# Interface replacements in a minibinder against an Asp23/Gls24 family protein

The target is an Asp23/Gls24 family envelope stress response protein from Actinomycetes.

Target sequence: MSTPDAVAIERAVRAVPGVGAMHAGPHGTASSFTADGRIWGVRIAPDAIDIHVTSYPGLDLQALGKAVRAAVLAVAGDYAGKVRVHIEDLVEPDDLASDAGQPSPGRTS

Starting binder sequence: NEEEEEEEAAASLSYEEYRRRALERFERIARRMGGFSPEFVRRLGERIIERNGIWSKDPKPVTPVPIKVLAKLFARVLRKLKAQ

Predicted starting complex, target first:
């Protein structure tokens, strides 16, 4: 029951106010593979879960990071490792296309 | 990439060095944009670091915010002020 579920984690992270999008990490390698496909921005290892996101602009990125971590822990069950949050970039309102070849299929146009 | 190197180095920097590098970058941005007093630039920059970049005084639930991200936030604030 405590198994980290990348789909549940992604959903929880996306629900945090201020999170823009999941991000593939600085080298494009931050992902988890599931039966339904790849989940970007979530990497689960025995020692750590790493979350990579962009943030909408605001003057409280520290609070965003803490909220994301709390959201992950709430769905991670009895996971014993660390949860690290990486805020990789800011999302400008008119920068949706600036997802710039990231492997995310999340366009809404 | 200098931004990726800066990001990795930030994870290993002391708070004082992280703060100094961030302020230097903010000052360069403000100088290129013009129209802001040095005192205002420093106060805004320190506030951005304190609220968004700090990790040496708090638990580390977040990797240190890359200086490039702080710089984008700083530049955005300045752009909004000039547009008024």
């Amino acid at each position: 029951m405590s198994t980290p579920d990348a789909v549940a984690i992604e959903r929880a992270v996306r629900a945090v106010p201020g999170v823009g999008a999941m991000h593939a990490g600085p080298h494009g390698t931050a992902s988890s593979f599931t039966a339904d496909g790849r989940i970007w921005g979530v990497r689960i290892a025995p020692d750590a879960i790493d979350i990579h996101v962009t943030s909408y602009p605001g003057l409280d990125l520290q609070a965003l990071g803490k909220a994301v971590r709390a959201a992950v822990l709430a769905v991670a069950g009895d996971y014993a490792g660390k949860v690290r949050v990486h805020i990789e970039d800011l999302v400008e309102p008119d920068d949706l296309a600036s997802d710039a070849g990231q492997p995310s299929p999340g366009r809404t146009s | 990439n200098e931004e990726e190197e800066e990001e990795e180095a930030a994870a290993s920097l002391s708070y004082e060095e992280y703060r100094r590098r961030a302020l230097e970058r903010f000052e360069r941005i403000a100088r290129r944009m013009g129209g802001f007093s040095p005192e205002f630039v420093r106060r805004l920059g320190e506030r951005i670091i304190e609220r968004n970049g700090i990790w040496s005084k708090d638990p580390k639930p977040v990797t240190p915010v890359p200086i490039k991200v702080l710089a984008k936030l700083f530049a955005r604030v300045l752009r909004k002020l000039k547009a008024q």

All structures and effects on binding described here come from computation rather than experiment.

## The binder loop and helix 3

The mutant P59E/K60E/T63V is superior to the starting design by the score and becomes the incumbent, the design on which further replacements are made. Binder positions 59 and 60 previously lack stable contacts; now E59 forms a salt bridge with target K66, and E60 grazes target R69. The pose shifts, and V63 trades the threonine's hydrogen bonds with target V85 for packing against target R84, V85 and H86. Acidic residues plausibly suit this basic stretch of target helix, but no replacement is isolated.

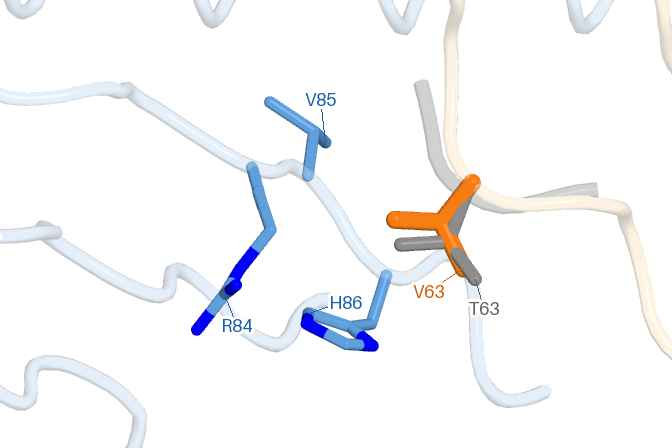
T63V beside target R84, V85 and H86, with the old side chain gray, the new one orange and target residues blue. In every panel, a dashed line is a polar contact in that particular model; the text follows the consensus of the predictions, so the two can differ.

K68E/L73R is computed to be strongly unfavorable. In the incumbent's helix 3, L73 rests against target L61 and L90, while K68 brushes target E88. The mutant has no reliable pose. A charge between leucines and an acid near an acid are both plausible liabilities.

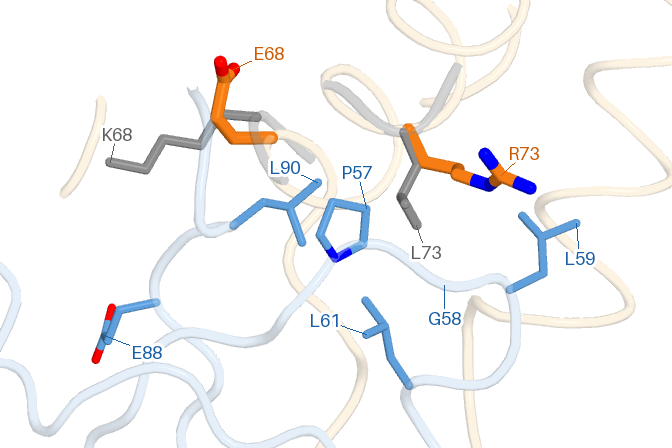
L73R and K68E laid onto the incumbent's pose, with target P57, G58, L59, L61, E88 and L90.

W55Y/V65F is inferior by the score. Binder W55 only skims target Q62, whereas V65 packs against target L61. Phenylalanine may be too bulky there, but the mutant cannot be placed with confidence, and the tyrosine's share is unknown.

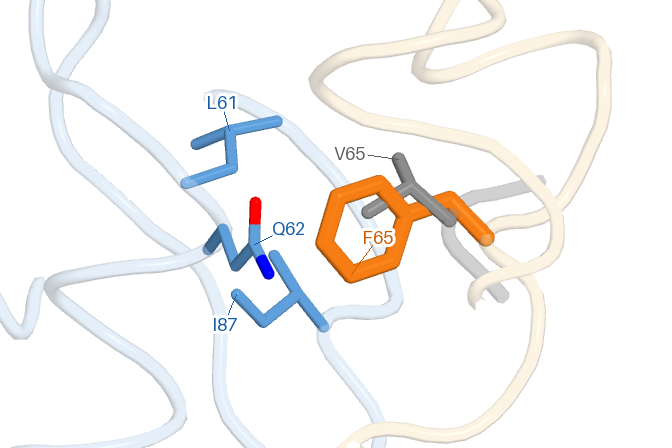
V65F with target L61, Q62 and I87.

The pair E59D/E60K is computed to be unfavorable, and its binding mode is uncertain. Aspartate shortens the side chain that pairs with target K66, and lysine returns a positive charge to the vicinity of target R69. Either could erode the charge complementarity of the loop.

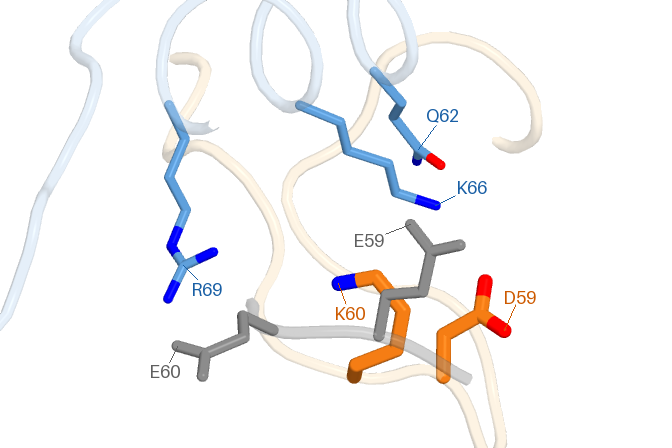
E60K and E59D superimposed on the incumbent's pose, near target Q62, K66 and R69.

By the score, V62F/V63H/V65L is inferior to the incumbent. The three binder valines contact target G65, the R84 to H86 strand segment, and L61, respectively. No dependable pose emerges with the larger side chains, which suggests crowding without locating it.

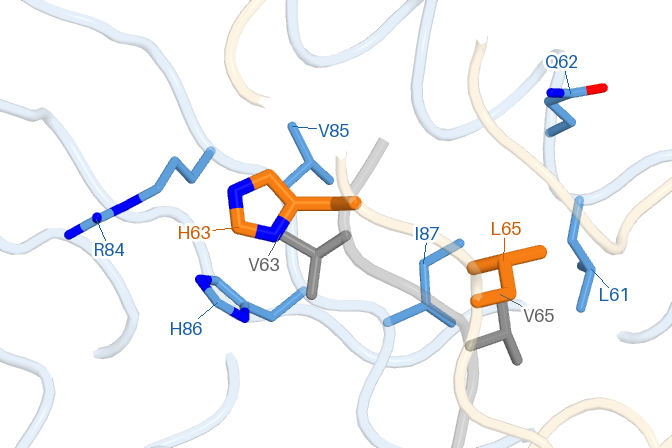
V63H and V65L with target L61, Q62 and R84 to I87.

V62E is computed to be favorable and is carried forward. Valine lies against target G65; glutamate instead forms a salt bridge with target R69, and its backbone hydrogen-bonds to that of target V85. In the shifted pose, binder V63 leaves target V85 and H86 for Q62 and G65. This single replacement accounts for the gain, probably by tying the loop to both the target helix and the strand.

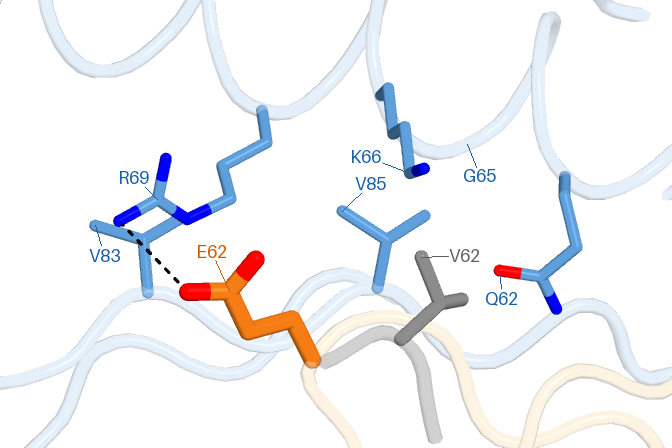
V62E among target Q62, G65, K66, R69, V83 and V85.

## Loop contacts with the target helix and strand

G53A is inferior by the score. The glycine's marginal contact with target Q62 disappears with alanine. So small a loss explains little; the loop may need a backbone conformation that glycine adopts more easily.

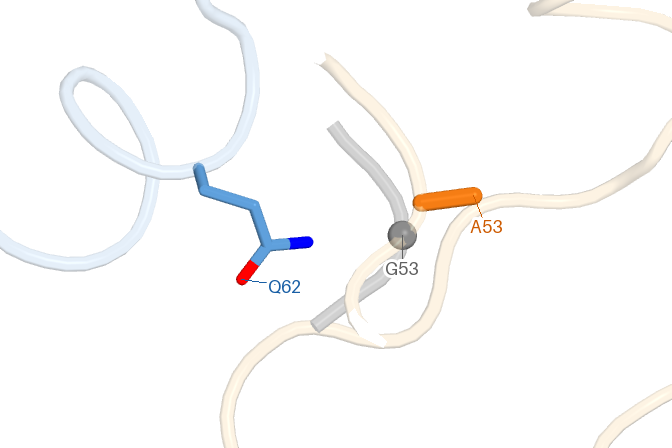
G53A next to target Q62.

The conservative replacement V63I is computed to be unfavorable. Isoleucine keeps the valine's contacts with target Q62, G65 and I87 and adds K66. However, binder E62 loses its backbone hydrogen bond to target V85, and binder P64 leaves target H86. The extra methyl group may ease the loop away from the strand.

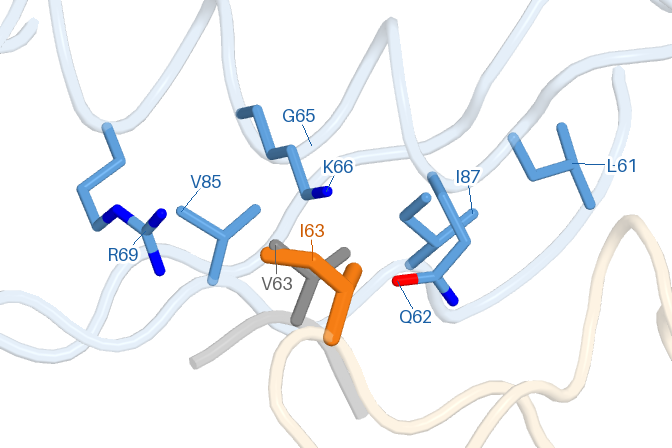
V63I with target L61, Q62, G65, K66, R69, V85 and I87.

P61Q is inferior to the incumbent by the score. Proline hardly reaches target R84, whereas glutamine packs against target R69 and V83. The pose moves, and binder E62 loses both its salt bridge to target R69 and its backbone bond to V85. The new contacts apparently displace more valuable ones.

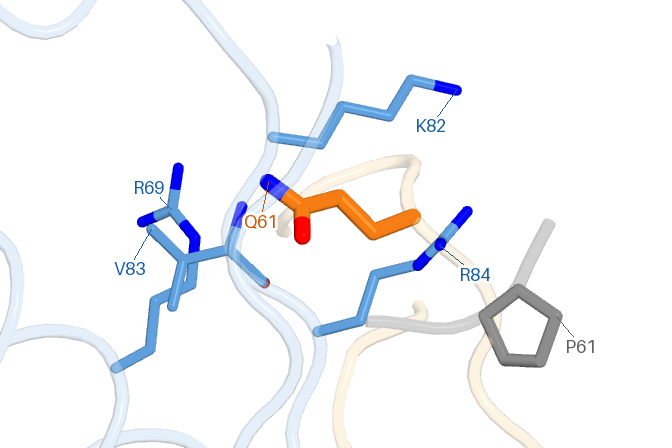
P61Q with target R69, K82, V83 and R84.

The computed effect of E6S/E62R is unfavorable. Binder position 6, in helix 1, has no lasting target contact with either side chain. R62 hydrogen-bonds to target Q62 in place of the glutamate's links to R69 and V85. Reversing the charge opposite an arginine is the likelier cause.

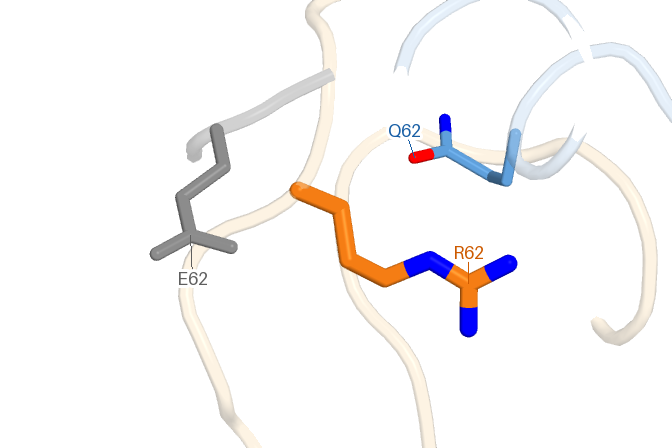
E62R beside target Q62, with the old binder laid onto the new pose.

## The loop together with the charges of helix 3

E62R/V63A/R76Q is far inferior by the score and yields no trustworthy pose. It removes the acid paired with target R69, trims a side chain lying against target Q62, G65 and I87, and neutralizes the arginine paired with target E92. These costs may accumulate.

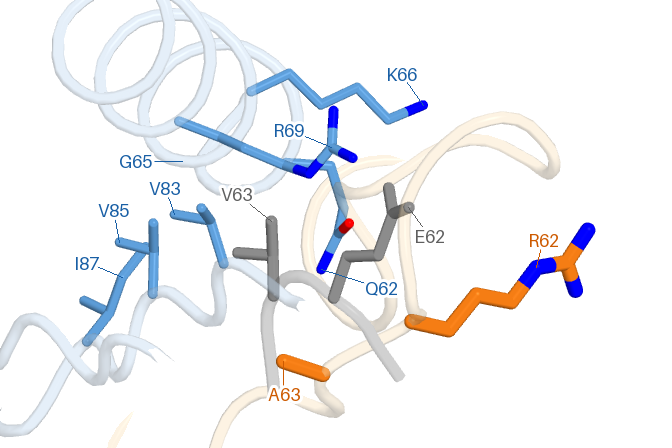
V63A and E62R placed on the incumbent's pose, with target residues including Q62, G65, R69 and I87.

P61E/R76V is computed to be unfavorable. E61 lacks even the proline's light touch on target R84. V76 retains contact with target P57 but cannot form the arginine's salt bridge to E92. Binder E62 also loses target R69 and V85, so the penalty may arise at either site.

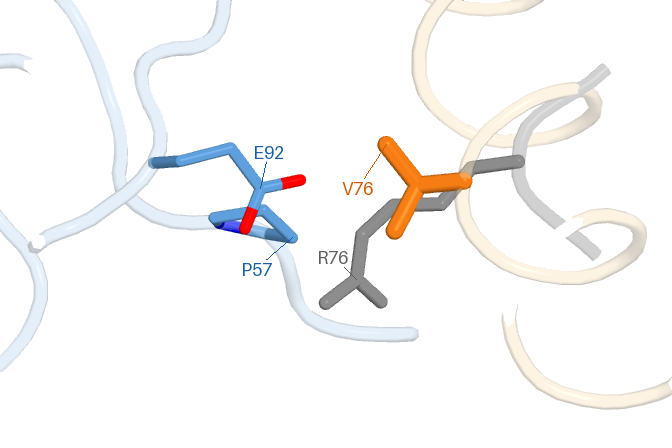
R76V with target P57 and E92.

The hydrophobic set P61V/V63I/R76L is inferior by the score. V61 finds no stable partner, I63 keeps only target G65 of the valine's contacts, and L76 holds target P57 but not E92. Added nonpolar surface does not appear to compensate for the lost interactions.

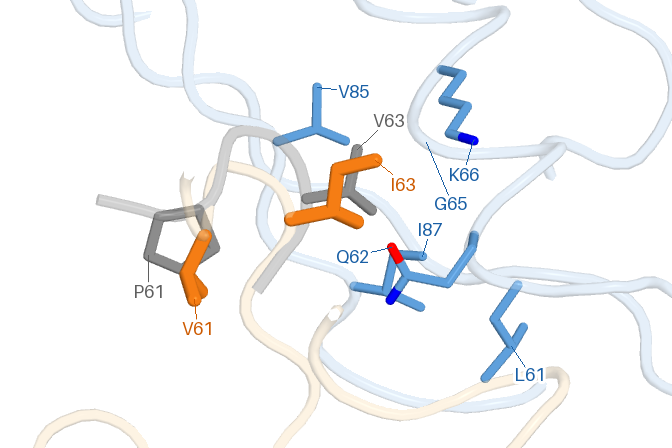
V63I and P61V with target L61, Q62, G65, K66, V85 and I87.

For E62R/K72Q, the computed effect is strongly unfavorable. In the incumbent, E62 and K72 form salt bridges with target R69 and D89, respectively, and K72 also lies against target L90. The mutant's placement is unresolved, but neither new side chain can supply the same ion pair, a likely source of the penalty.

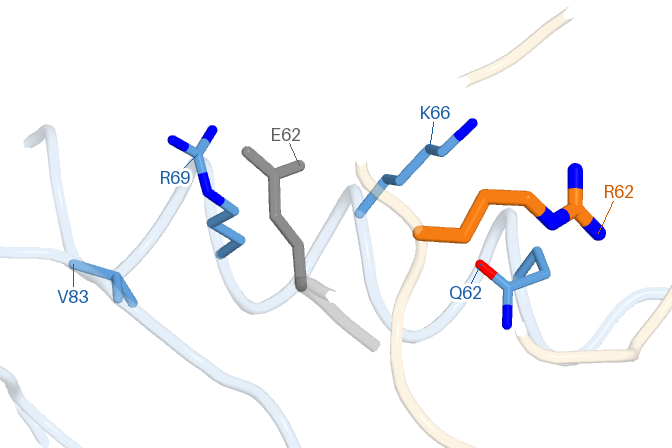
E62R overlaid on the incumbent's pose, with target Q62, K66, R69 and V83.

## The strand edge and the surrounding binder helices

N52H/P64I is superior by the score and becomes the incumbent. H52, in helix 2, preserves the asparagine's hydrogen bonds with target L61 and Q62 and adds packing against D60. Whereas P64 only rests on target H86, I64 also touches R84 and forms backbone hydrogen bonds with V85 and I87. Proline lacks an amide hydrogen, so replacing it plausibly permits strand-like pairing, although the histidine may contribute too.

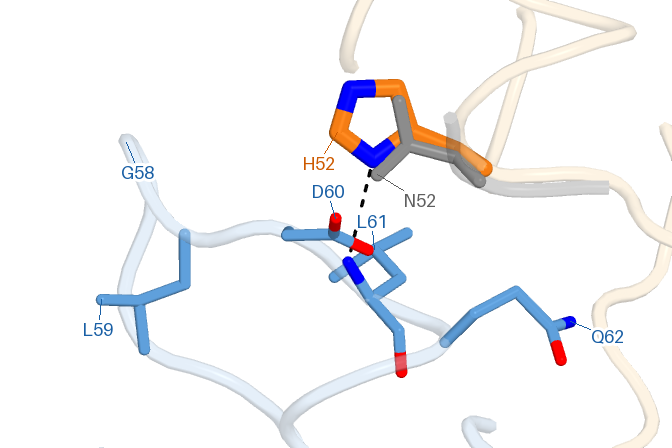
N52H with target G58, L59, D60, L61 and Q62.

A22T/I54T is computed to be favorable, and both replacements are retained. Binder position 22 has no persistent target contact before or after, and position 54 only grazes target Q62 in either form. The contacts do not explain the gain.

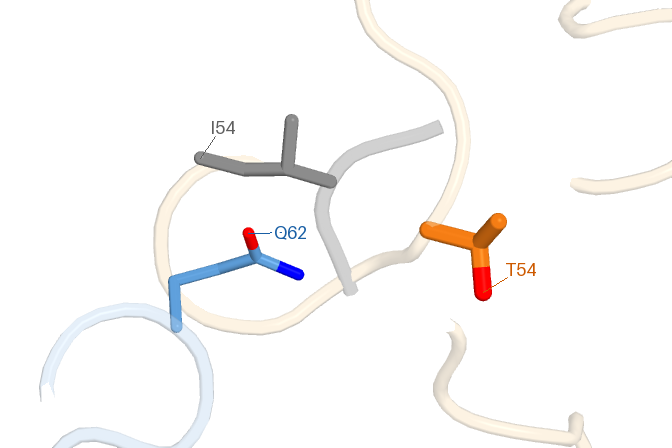
I54T near target Q62.

E27R is essentially neutral by the score and is not adopted. Neither side chain at this helix 1 position engages the target, which is consistent with the charge reversal being tolerated.

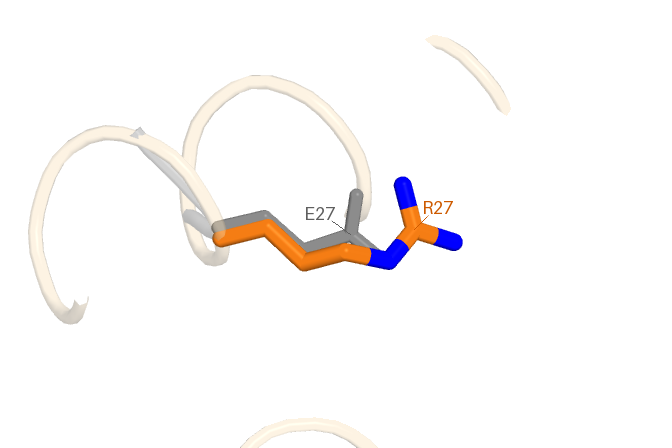
E27R, with no target residue near enough to draw.

W55K/K68P/L73V is superior by the score and replaces the incumbent. K55 packs against target Q62, where the tryptophan by now has no regular contact, and P68 gives up a faint contact with target E88. V73 lightly touches target L61 and L90 in place of the leucine's packing on L61, while binder K72 gains contact with target L90. Lysine may suit the polar surface, and valine keeps position 73 nonpolar, but the contributions cannot be separated.

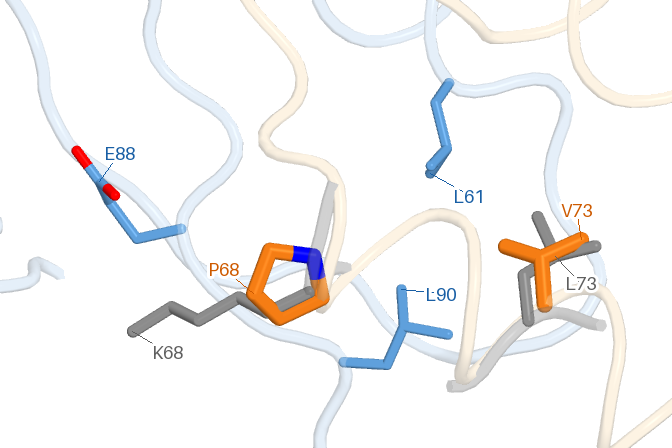
L73V and K68P with target L61, E88 and L90.

H52Y/E60T is computed to be strongly unfavorable. Tyrosine still packs against target D60 and L61 but lacks the histidine's hydrogen bond to the L61 backbone. Binder E60 at this stage forms a salt bridge with target K82, which threonine reduces to simple packing. Binder R51 also loses target D60, and V63 its hydrogen bond to target Q62. The loss of polar links at both sites probably matters.

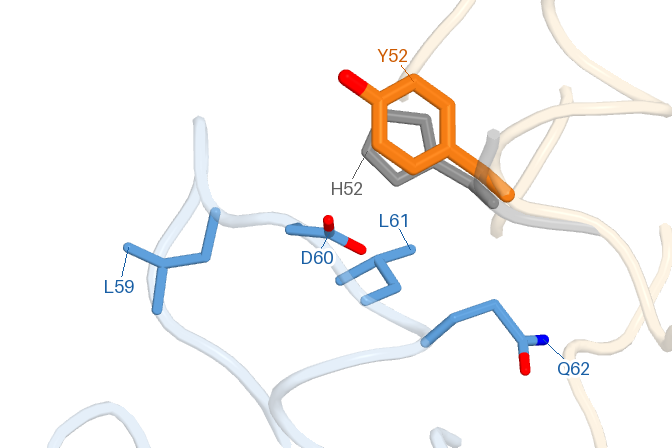
H52Y with target L59, D60, L61 and Q62.

## The interface as a whole

The best design is the incumbent produced by W55K/K68P/L73V, which is far superior to the start by the score. In total it carries A22T/N52H/I54T/W55K/P59E/K60E/V62E/T63V/P64I/K68P/L73V.

Final binder sequence: NEEEEEEEAAASLSYEEYRRRTLERFERIARRMGGFSPEFVRRLGERIIERHGTKSKDEEPEVIVPIPVLAKVFARVLRKLKAQ

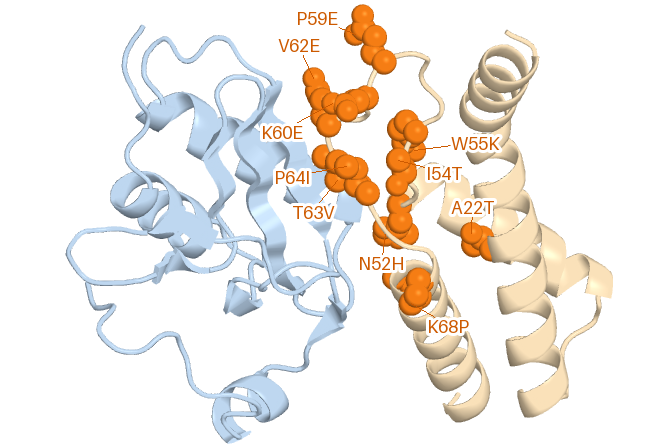
The final complex, with the target pale blue, the binder pale orange and side chains that differ from the start as orange spheres.

The predictions favor a binder loop that pairs its backbone with target V85 and I87 while presenting acids to the neighboring basic residues. Glutamate at binder position 62, opposite target R69, has the clearest support, and E60 pairs with target K82. Position 63 is better served by valine than isoleucine, and position 64 appears to want a residue with a free backbone amide, such as isoleucine.

Around this core, the predictions favor a hydrogen-bonding side chain such as histidine at binder position 52, facing the target L61 backbone, and glycine at 53. Compact nonpolar residues at binder positions 65, 69 and 73 face target L61, I87 and L90. Binder K72 pairs with target D89. R76 is worth keeping, although it contacts only target P57 in the final model, and neither basic residue is ever replaced alone.

Changes to avoid, on these predictions, include arginine at binder position 62 or 73, larger side chains at 65 and tyrosine at 52 combined with loss of the acid at 60, though each is seen only in combined mutants. Replacements at 61 or 63 that gain a local contact while detaching E62 from target R69 or V85 are also computed to be unfavorable.